Refining a nanobody against an archaeal CSD domain-containing protein

The target is a CSD domain-containing protein from Candidatus Bathyarchaeota: MEVRGPLKGTVKRWLTGRGYGFIEPDEGEKEVFVHHSEIGGLYELKEGQRVEFEVQSTYRGPRAVNVKLEE

The starting nanobody, numbered sequentially like the target, is: QVQLQESGGGLVQAGGSLRLSCAASGNVSSILETGWYRQAPGKERELVASITFDGITNYADSVKGRFTISRDNAKNTVYLQMNSLKPEDTAVYYCAAVTFKSASPSGEGPEYYKYWGQGTQVTVSS

Backbone model:
Amino acid sequence: MEVRGPLKGTVKRWLTGRGYGFIEPDEGEKEVFVHHSEIGGLYELKEGQRVEFEVQSTYRGPRAVNVKLEE
Amino acid sequence: QVQLQESGGGLVQAGGSLRLSCAASGNVSSILETGWYRQAPGKERELVASITFDGITNYADSVKGRFTISRDNAKNTVYLQMNSLKPEDTAVYYCAAVTFKSASPSGEGPEYYKYWGQGTQVTVSS
């Protein structure tokens, strides 16, 4: 199990009612899937929010974990 | 890659019930979300119901309380149970899926789904 980070990025999209979204990292890579279980006490994210997160490699691809609002 | 095959359509009288099935094959563990769309003659394709990989469901207002989406992971099959059918439900019903890899933050409506079945006709007579 490999976790990389912390990284910073911007919420690219949150699919309201579906419980997931995508983060655009500040550095180079493709958008990263984020599940609502990884956003702590936040119930949803919003496009444009700045976040700090880690990337966990999974058999389905990378996902953001331990997502927090930047400050 | 994912392949989808619908079944269970047919002719039914108003008030009746049908269960549609969407069997998935190929890289099924990669599916992020599966949805049912329908298209009546002369109309746009519309979302009926969807279910995420972890079980979150959504329904169009016109079918809430009458239709139920569910999934059997052992069979890699998503079901649409349709009760209290009305003539207005007459349409071709399509199963659609998006994978974790194919999901795009910019996709909207039916274009969000990259994989589609061929459709199954549901006809509700009055």

All structures and outcomes here are computational predictions, not measurements.

Q: Binder S29 hydrogen-bonds through its backbone to target R60, binder E33 salt-bridges target R18 and hydrogen-bonds to Y20, and binder F100 rests against target F33 and R60. Do S to F at position 29, E to S at 33 and F to W at 100 improve binding?

A: No, predicted binding is far worse, and the starting design remains the current lead. No reliable pose emerges, and the three substitutions' effects cannot be separated.

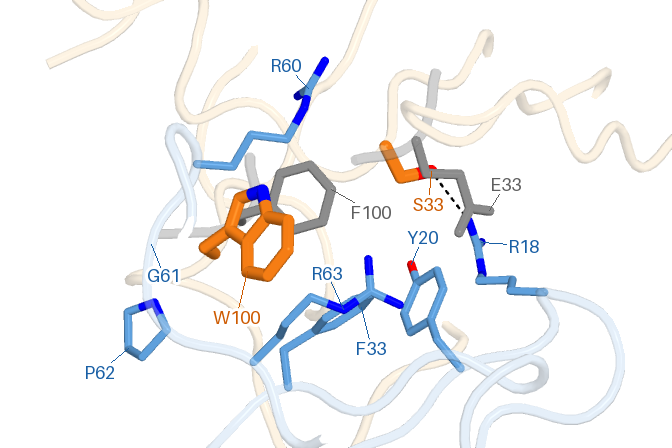
Substitutions at 100 and 33 near target R18, Y20, F33 and R60, with old side chains gray, new ones orange and target residues blue. Each close-up shows one of several predicted models, with close polar atoms joined by dashes; a bond that most other predictions lack is treated as absent in the text.

Q: In CDR2, binder N58 hydrogen-bonds to the backbone of target G17. How does N to V at position 58 compare with the current lead?

A: It is predicted to bind better and becomes the current lead. Valine only grazes target G17 and R18, while binder Y113 gains a hydrogen bond to R18. The asparagine's bond appears dispensable, perhaps because water satisfies that loop backbone equally well.

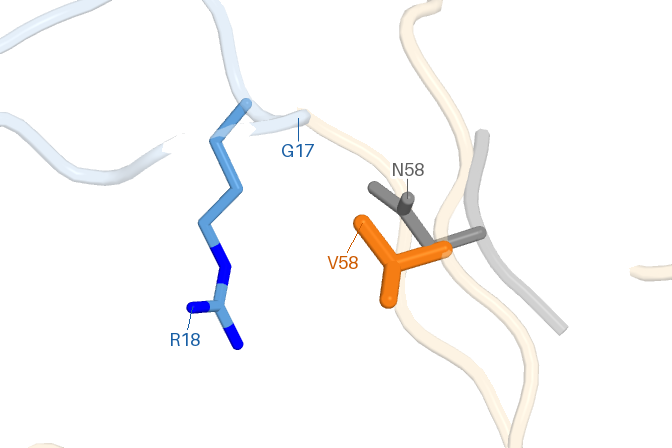
N to V at position 58, beside target G17 and R18.

Q: Binder F100, in CDR3, lies against target F33 and R60. Is F to W at position 100 neutral on its own?

A: No, it is predicted to be very detrimental. Tryptophan keeps both partners and reaches target R63, but binder Y113 loses its bond to R18. The larger ring probably fits less well despite touching more.

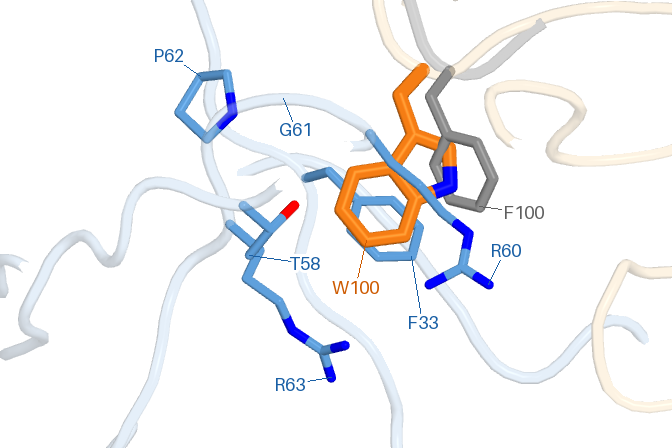
F to W at position 100, near target F33, R60 and R63.

Q: Binder L32 contacts target Y20 and F33, binder S50 skims target R18, and binder Y112 lies against target L15 and Y20, hydrogen-bonding to the latter. Would L to Y at position 32, S to T at 50 and Y to R at 112 leave binding unaffected?

A: No, predicted binding drops steeply, with no dependable pose. Two substitutions alter the packing around target Y20, a plausible cause, though neither is isolated.

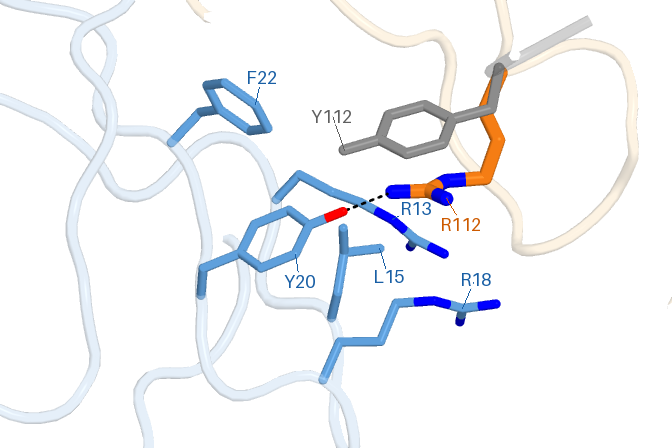
Y to R at position 112, near target L15, R18 and Y20.

Q: Would Y to Q at position 112, replacing only the CDR3 ring that meets target L15 and Y20, beat the current lead?

A: Probably not; it is predicted to fall far short, again without a trustworthy pose. Glutamine can hydrogen-bond, but it lacks the broad ring that likely covers these hydrophobic side chains.

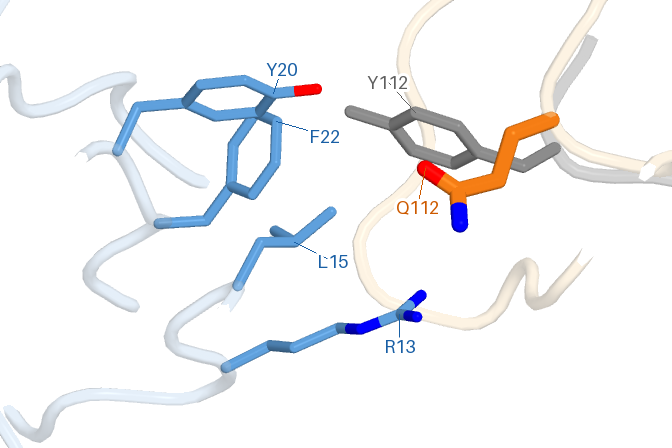
Y to Q at position 112, near target L15 and Y20.

Q: F to Y at position 100 adds a hydroxyl to the binder ring touching target F33 and R60. Would you regret ordering it?

A: Probably, as predicted binding gets much worse. Tyrosine keeps target F33 but loses R60, the pose shifts, and binder Y112 stops packing against target Y20. The site seems unable to accommodate a polar tip.

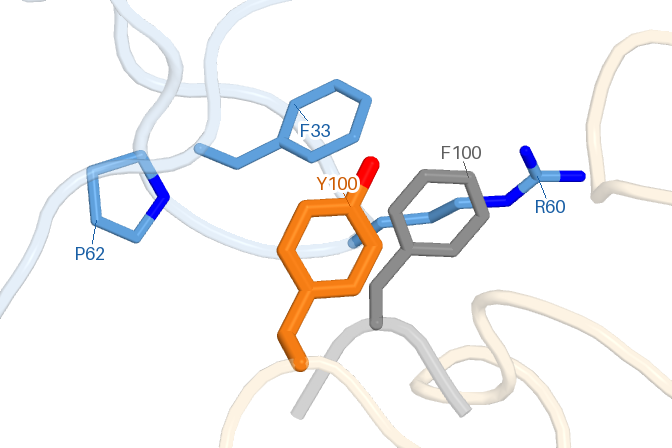
F to Y at position 100, near target F33 and R60.

Q: In CDR1, binder L32 nestles against target Y20 and F33. Does L to V at position 32 improve binding?

A: No, computed binding is much weaker. Valine touches both rings, but binder P105 loses target F22 and binder Y113 loses its bond to target R18. The shorter side chain may make the nanobody settle differently, disturbing CDR3.

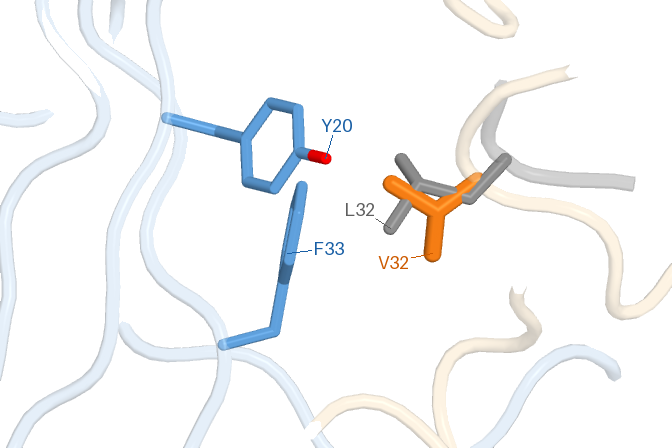
L to V at position 32, beside target Y20 and F33.

Q: Binder S29 bonds to target R60, binder V58 grazes target G17 and R18, and binder F100 meets target F33 and R60. How does a mutant with S to G at position 29, V to L at 58 and F to Y at 100 compare?

A: It falls far short of the current lead in predicted affinity and finds no credible pose. The tyrosine is damaging alone and may suffice to explain this.

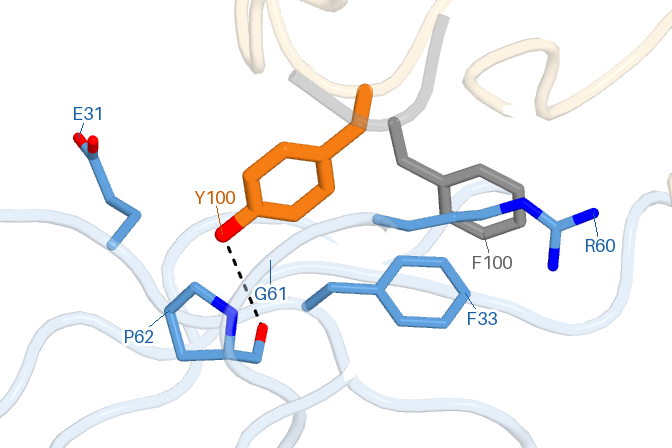
F to Y at position 100 in the triple mutant, near target F33 and R60.

Q: Is F to L at position 100, which sets a nonaromatic hydrophobic side chain against target F33 and R60, neutral?

A: No, the predicted loss is large. Leucine keeps both contacts and adds target G61, so the contacts alone do not explain it. Since tryptophan and tyrosine also fare badly, phenylalanine's particular size and flat, nonpolar ring probably matter.

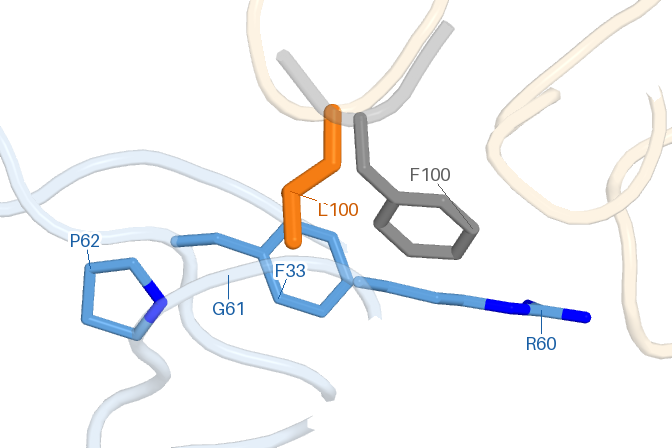
F to L at position 100, near target F33, R60 and G61.

Q: Binder Y112 touches target L15 and both packs against and bonds to Y20. Would Y to H at position 112 leave binding unaffected?

A: No, predicted binding drops, though less than with glutamine. Histidine keeps both interactions with target Y20 but loses L15. Target R13 trades packing with binder P105 for E108, and binder Y113's bond disappears. A smaller ring seems to do only part of tyrosine's job.

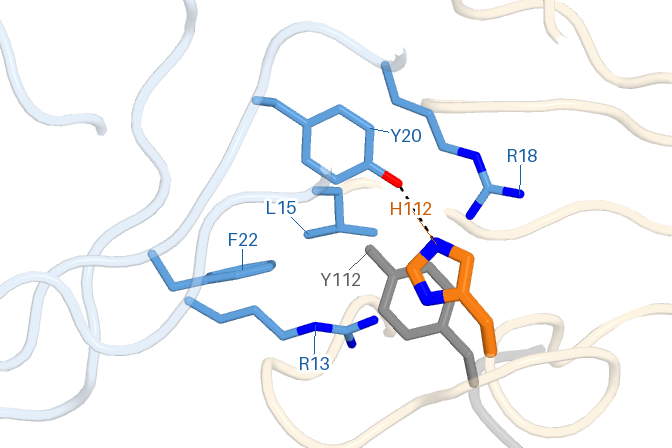
Y to H at position 112, near target R13, L15 and Y20.

Q: In CDR3, binder P105 touches target K12, R13, F22 and E31, with a backbone hydrogen bond to R13. Would P to A at position 105 beat the current lead?

A: Most likely, yes; predicted binding improves, and this mutant becomes the current lead. Alanine keeps the K12, R13 and F22 contacts and adds a backbone bond to target E31, plausibly because it has the amide hydrogen that proline lacks. Binder V58 now packs against target R18, while Y113's bond is lost.

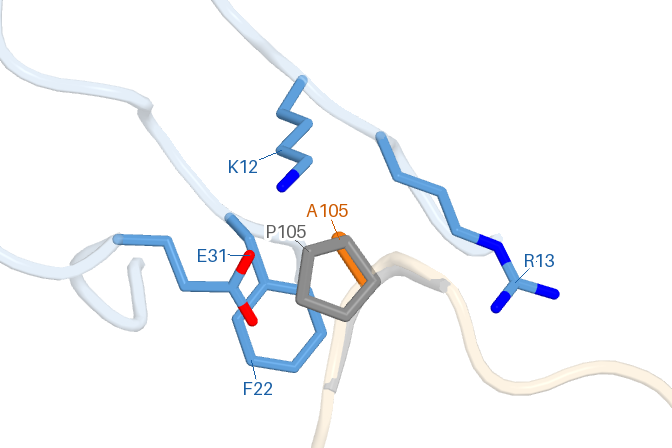
P to A at position 105, among target K12, R13, F22 and E31.

Q: Binder K101, in CDR3, has no lasting target contact. Would you regret ordering K to F at position 101?

A: Probably, since predicted binding worsens. The ring reaches target R60 and G61, and binder F53 gains contact with target F33. These added contacts leave the decline unexplained.

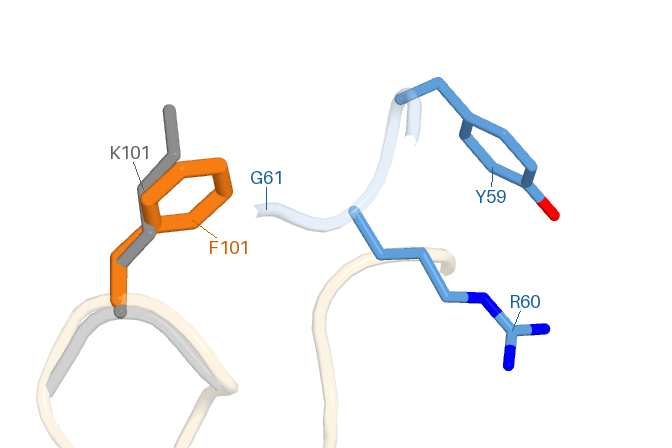
K to F at position 101, near target R60 and G61.

Q: Binder E108, also in CDR3, makes no steady contact in the current lead. Does E to T at position 108 improve binding?

A: No, predicted binding stays about the same, and the current lead stands. Threonine also stays clear of the target, which likely explains the indifference.

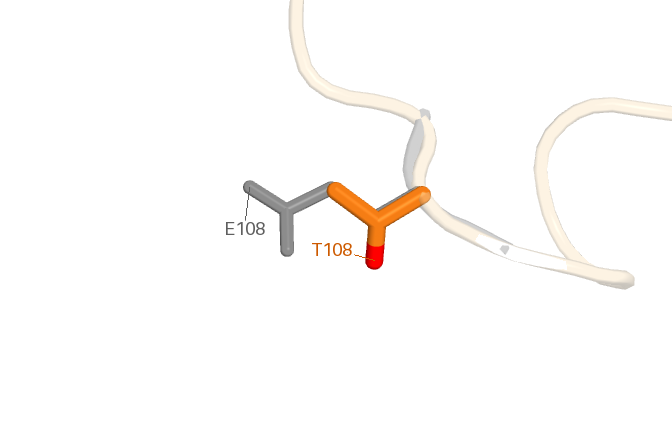
E to T at position 108, with no target residue close enough to draw.

Q: Binder S50 skims target R18, binder G107 bonds through its backbone to target R13, and binder E108 has no steady partner. How does a mutant with S to A at position 50, G to L at 107 and E to T at 108 compare?

A: It outperforms the current lead in predicted affinity and replaces it. A50 still skims R18, L107 keeps the backbone bond, and T108 brushes R13. Binder Y113 regains its bond to R18, while binder A105 loses its bond to R13. Leucine might stiffen the loop, but no single substitution can be credited, and the threonine alone is neutral.

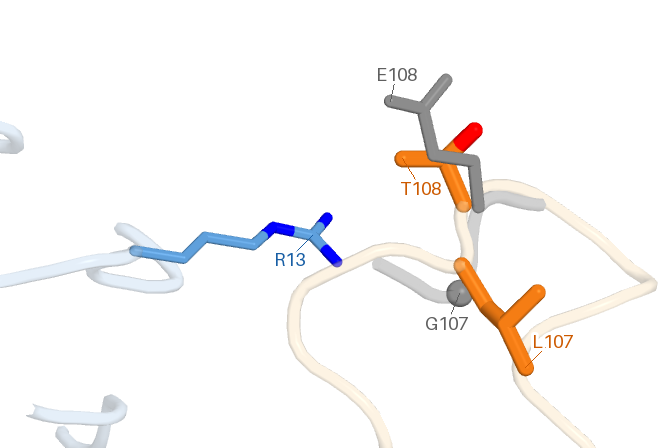
G to L at position 107 and E to T at 108, near target R13.

Q: Binder Y112 still contacts target L15 and Y20. Is Y to I at position 112 neutral?

A: No, it is predicted to be severely detrimental. Isoleucine holds no steady target contact, although binder A105 recovers its bond to target R13. Hydrophobicity apparently cannot replace tyrosine's reach, ring and hydroxyl.

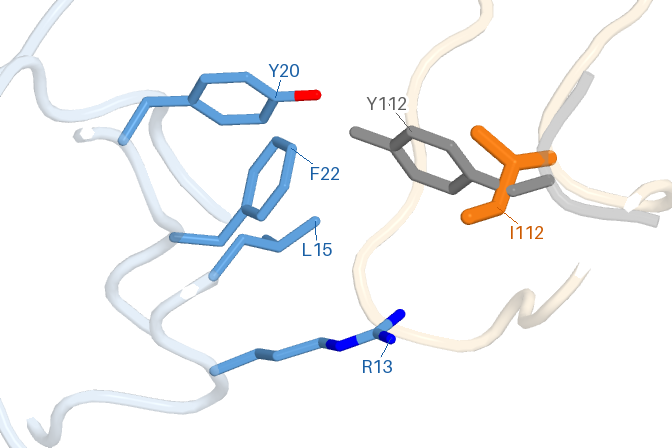
Y to I at position 112, near target L15 and Y20.

Q: Binder L32 meets target Y20 and F33, binder F53 meets target F33, H35 and R60, and binder A105 meets target K12, R13, F22 and E31. Would L to G at position 32, F to L at 53 and A to L at 105 leave binding unaffected?

A: No, predicted binding falls sharply, and no convincing pose remains. Lost packing around target F33 and crowding at binder position 105 are both possible causes.

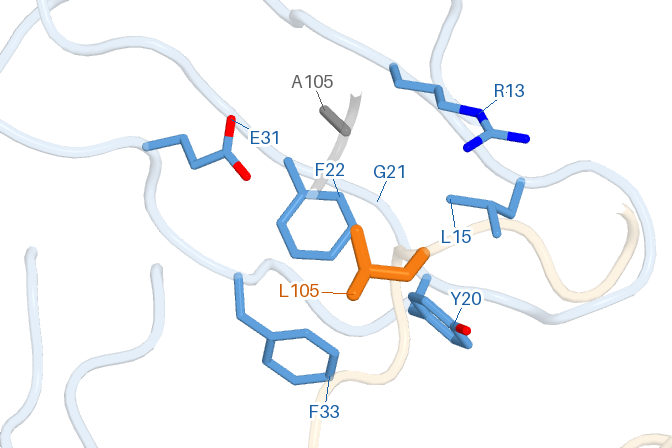
A to L at position 105, overlaid on the earlier pose near target R13, F22 and E31.

The best design carries S to A at position 50, N to V at 58, P to A at 105, G to L at 107 and E to T at 108. It is predicted to bind far better than the start, with a confidently modelled interface.

Its sequence is: QVQLQESGGGLVQAGGSLRLSCAASGNVSSILETGWYRQAPGKERELVAAITFDGITVYADSVKGRFTISRDNAKNTVYLQMNSLKPEDTAVYYCAAVTFKSASASLTGPEYYKYWGQGTQVTVSS

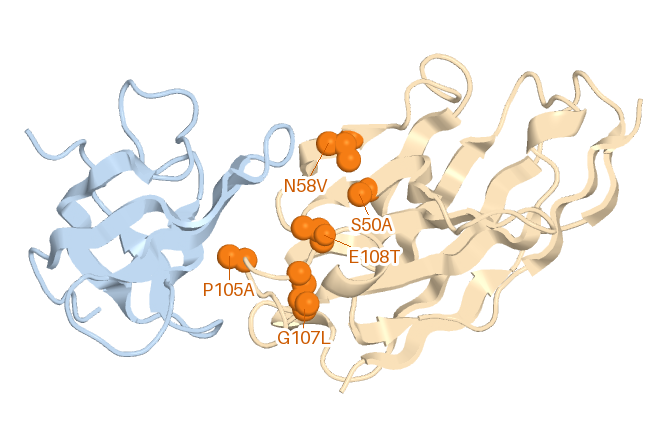
The final complex, with the target pale blue, the binder pale orange and side chains differing from the start as orange spheres.

The predictions favor close-fitting hydrophobic cover for the target's strand residues L15, Y20, F22 and F33. On the binder, that means phenylalanine at 100 against target F33 and R60, tyrosine at 112 against target L15 and Y20, and leucine at 32 against both target Y20 and F33. Even conservative replacements at these positions lower predicted binding.

Around that core, the predictions favor alanine at binder position 105, its backbone free to bond with target E31, and valine at 58 beside target R18. Binder E33's salt bridge to target R18, F53's packing and D54's hydrogen bond to target H35 persist, though none is tested alone, and A50, L107 and T108 help only as a tested group. Avoid resizing the core side chains or adding bulk just to touch more of the target's R60 loop, where extra contacts accompany weaker predicted binding.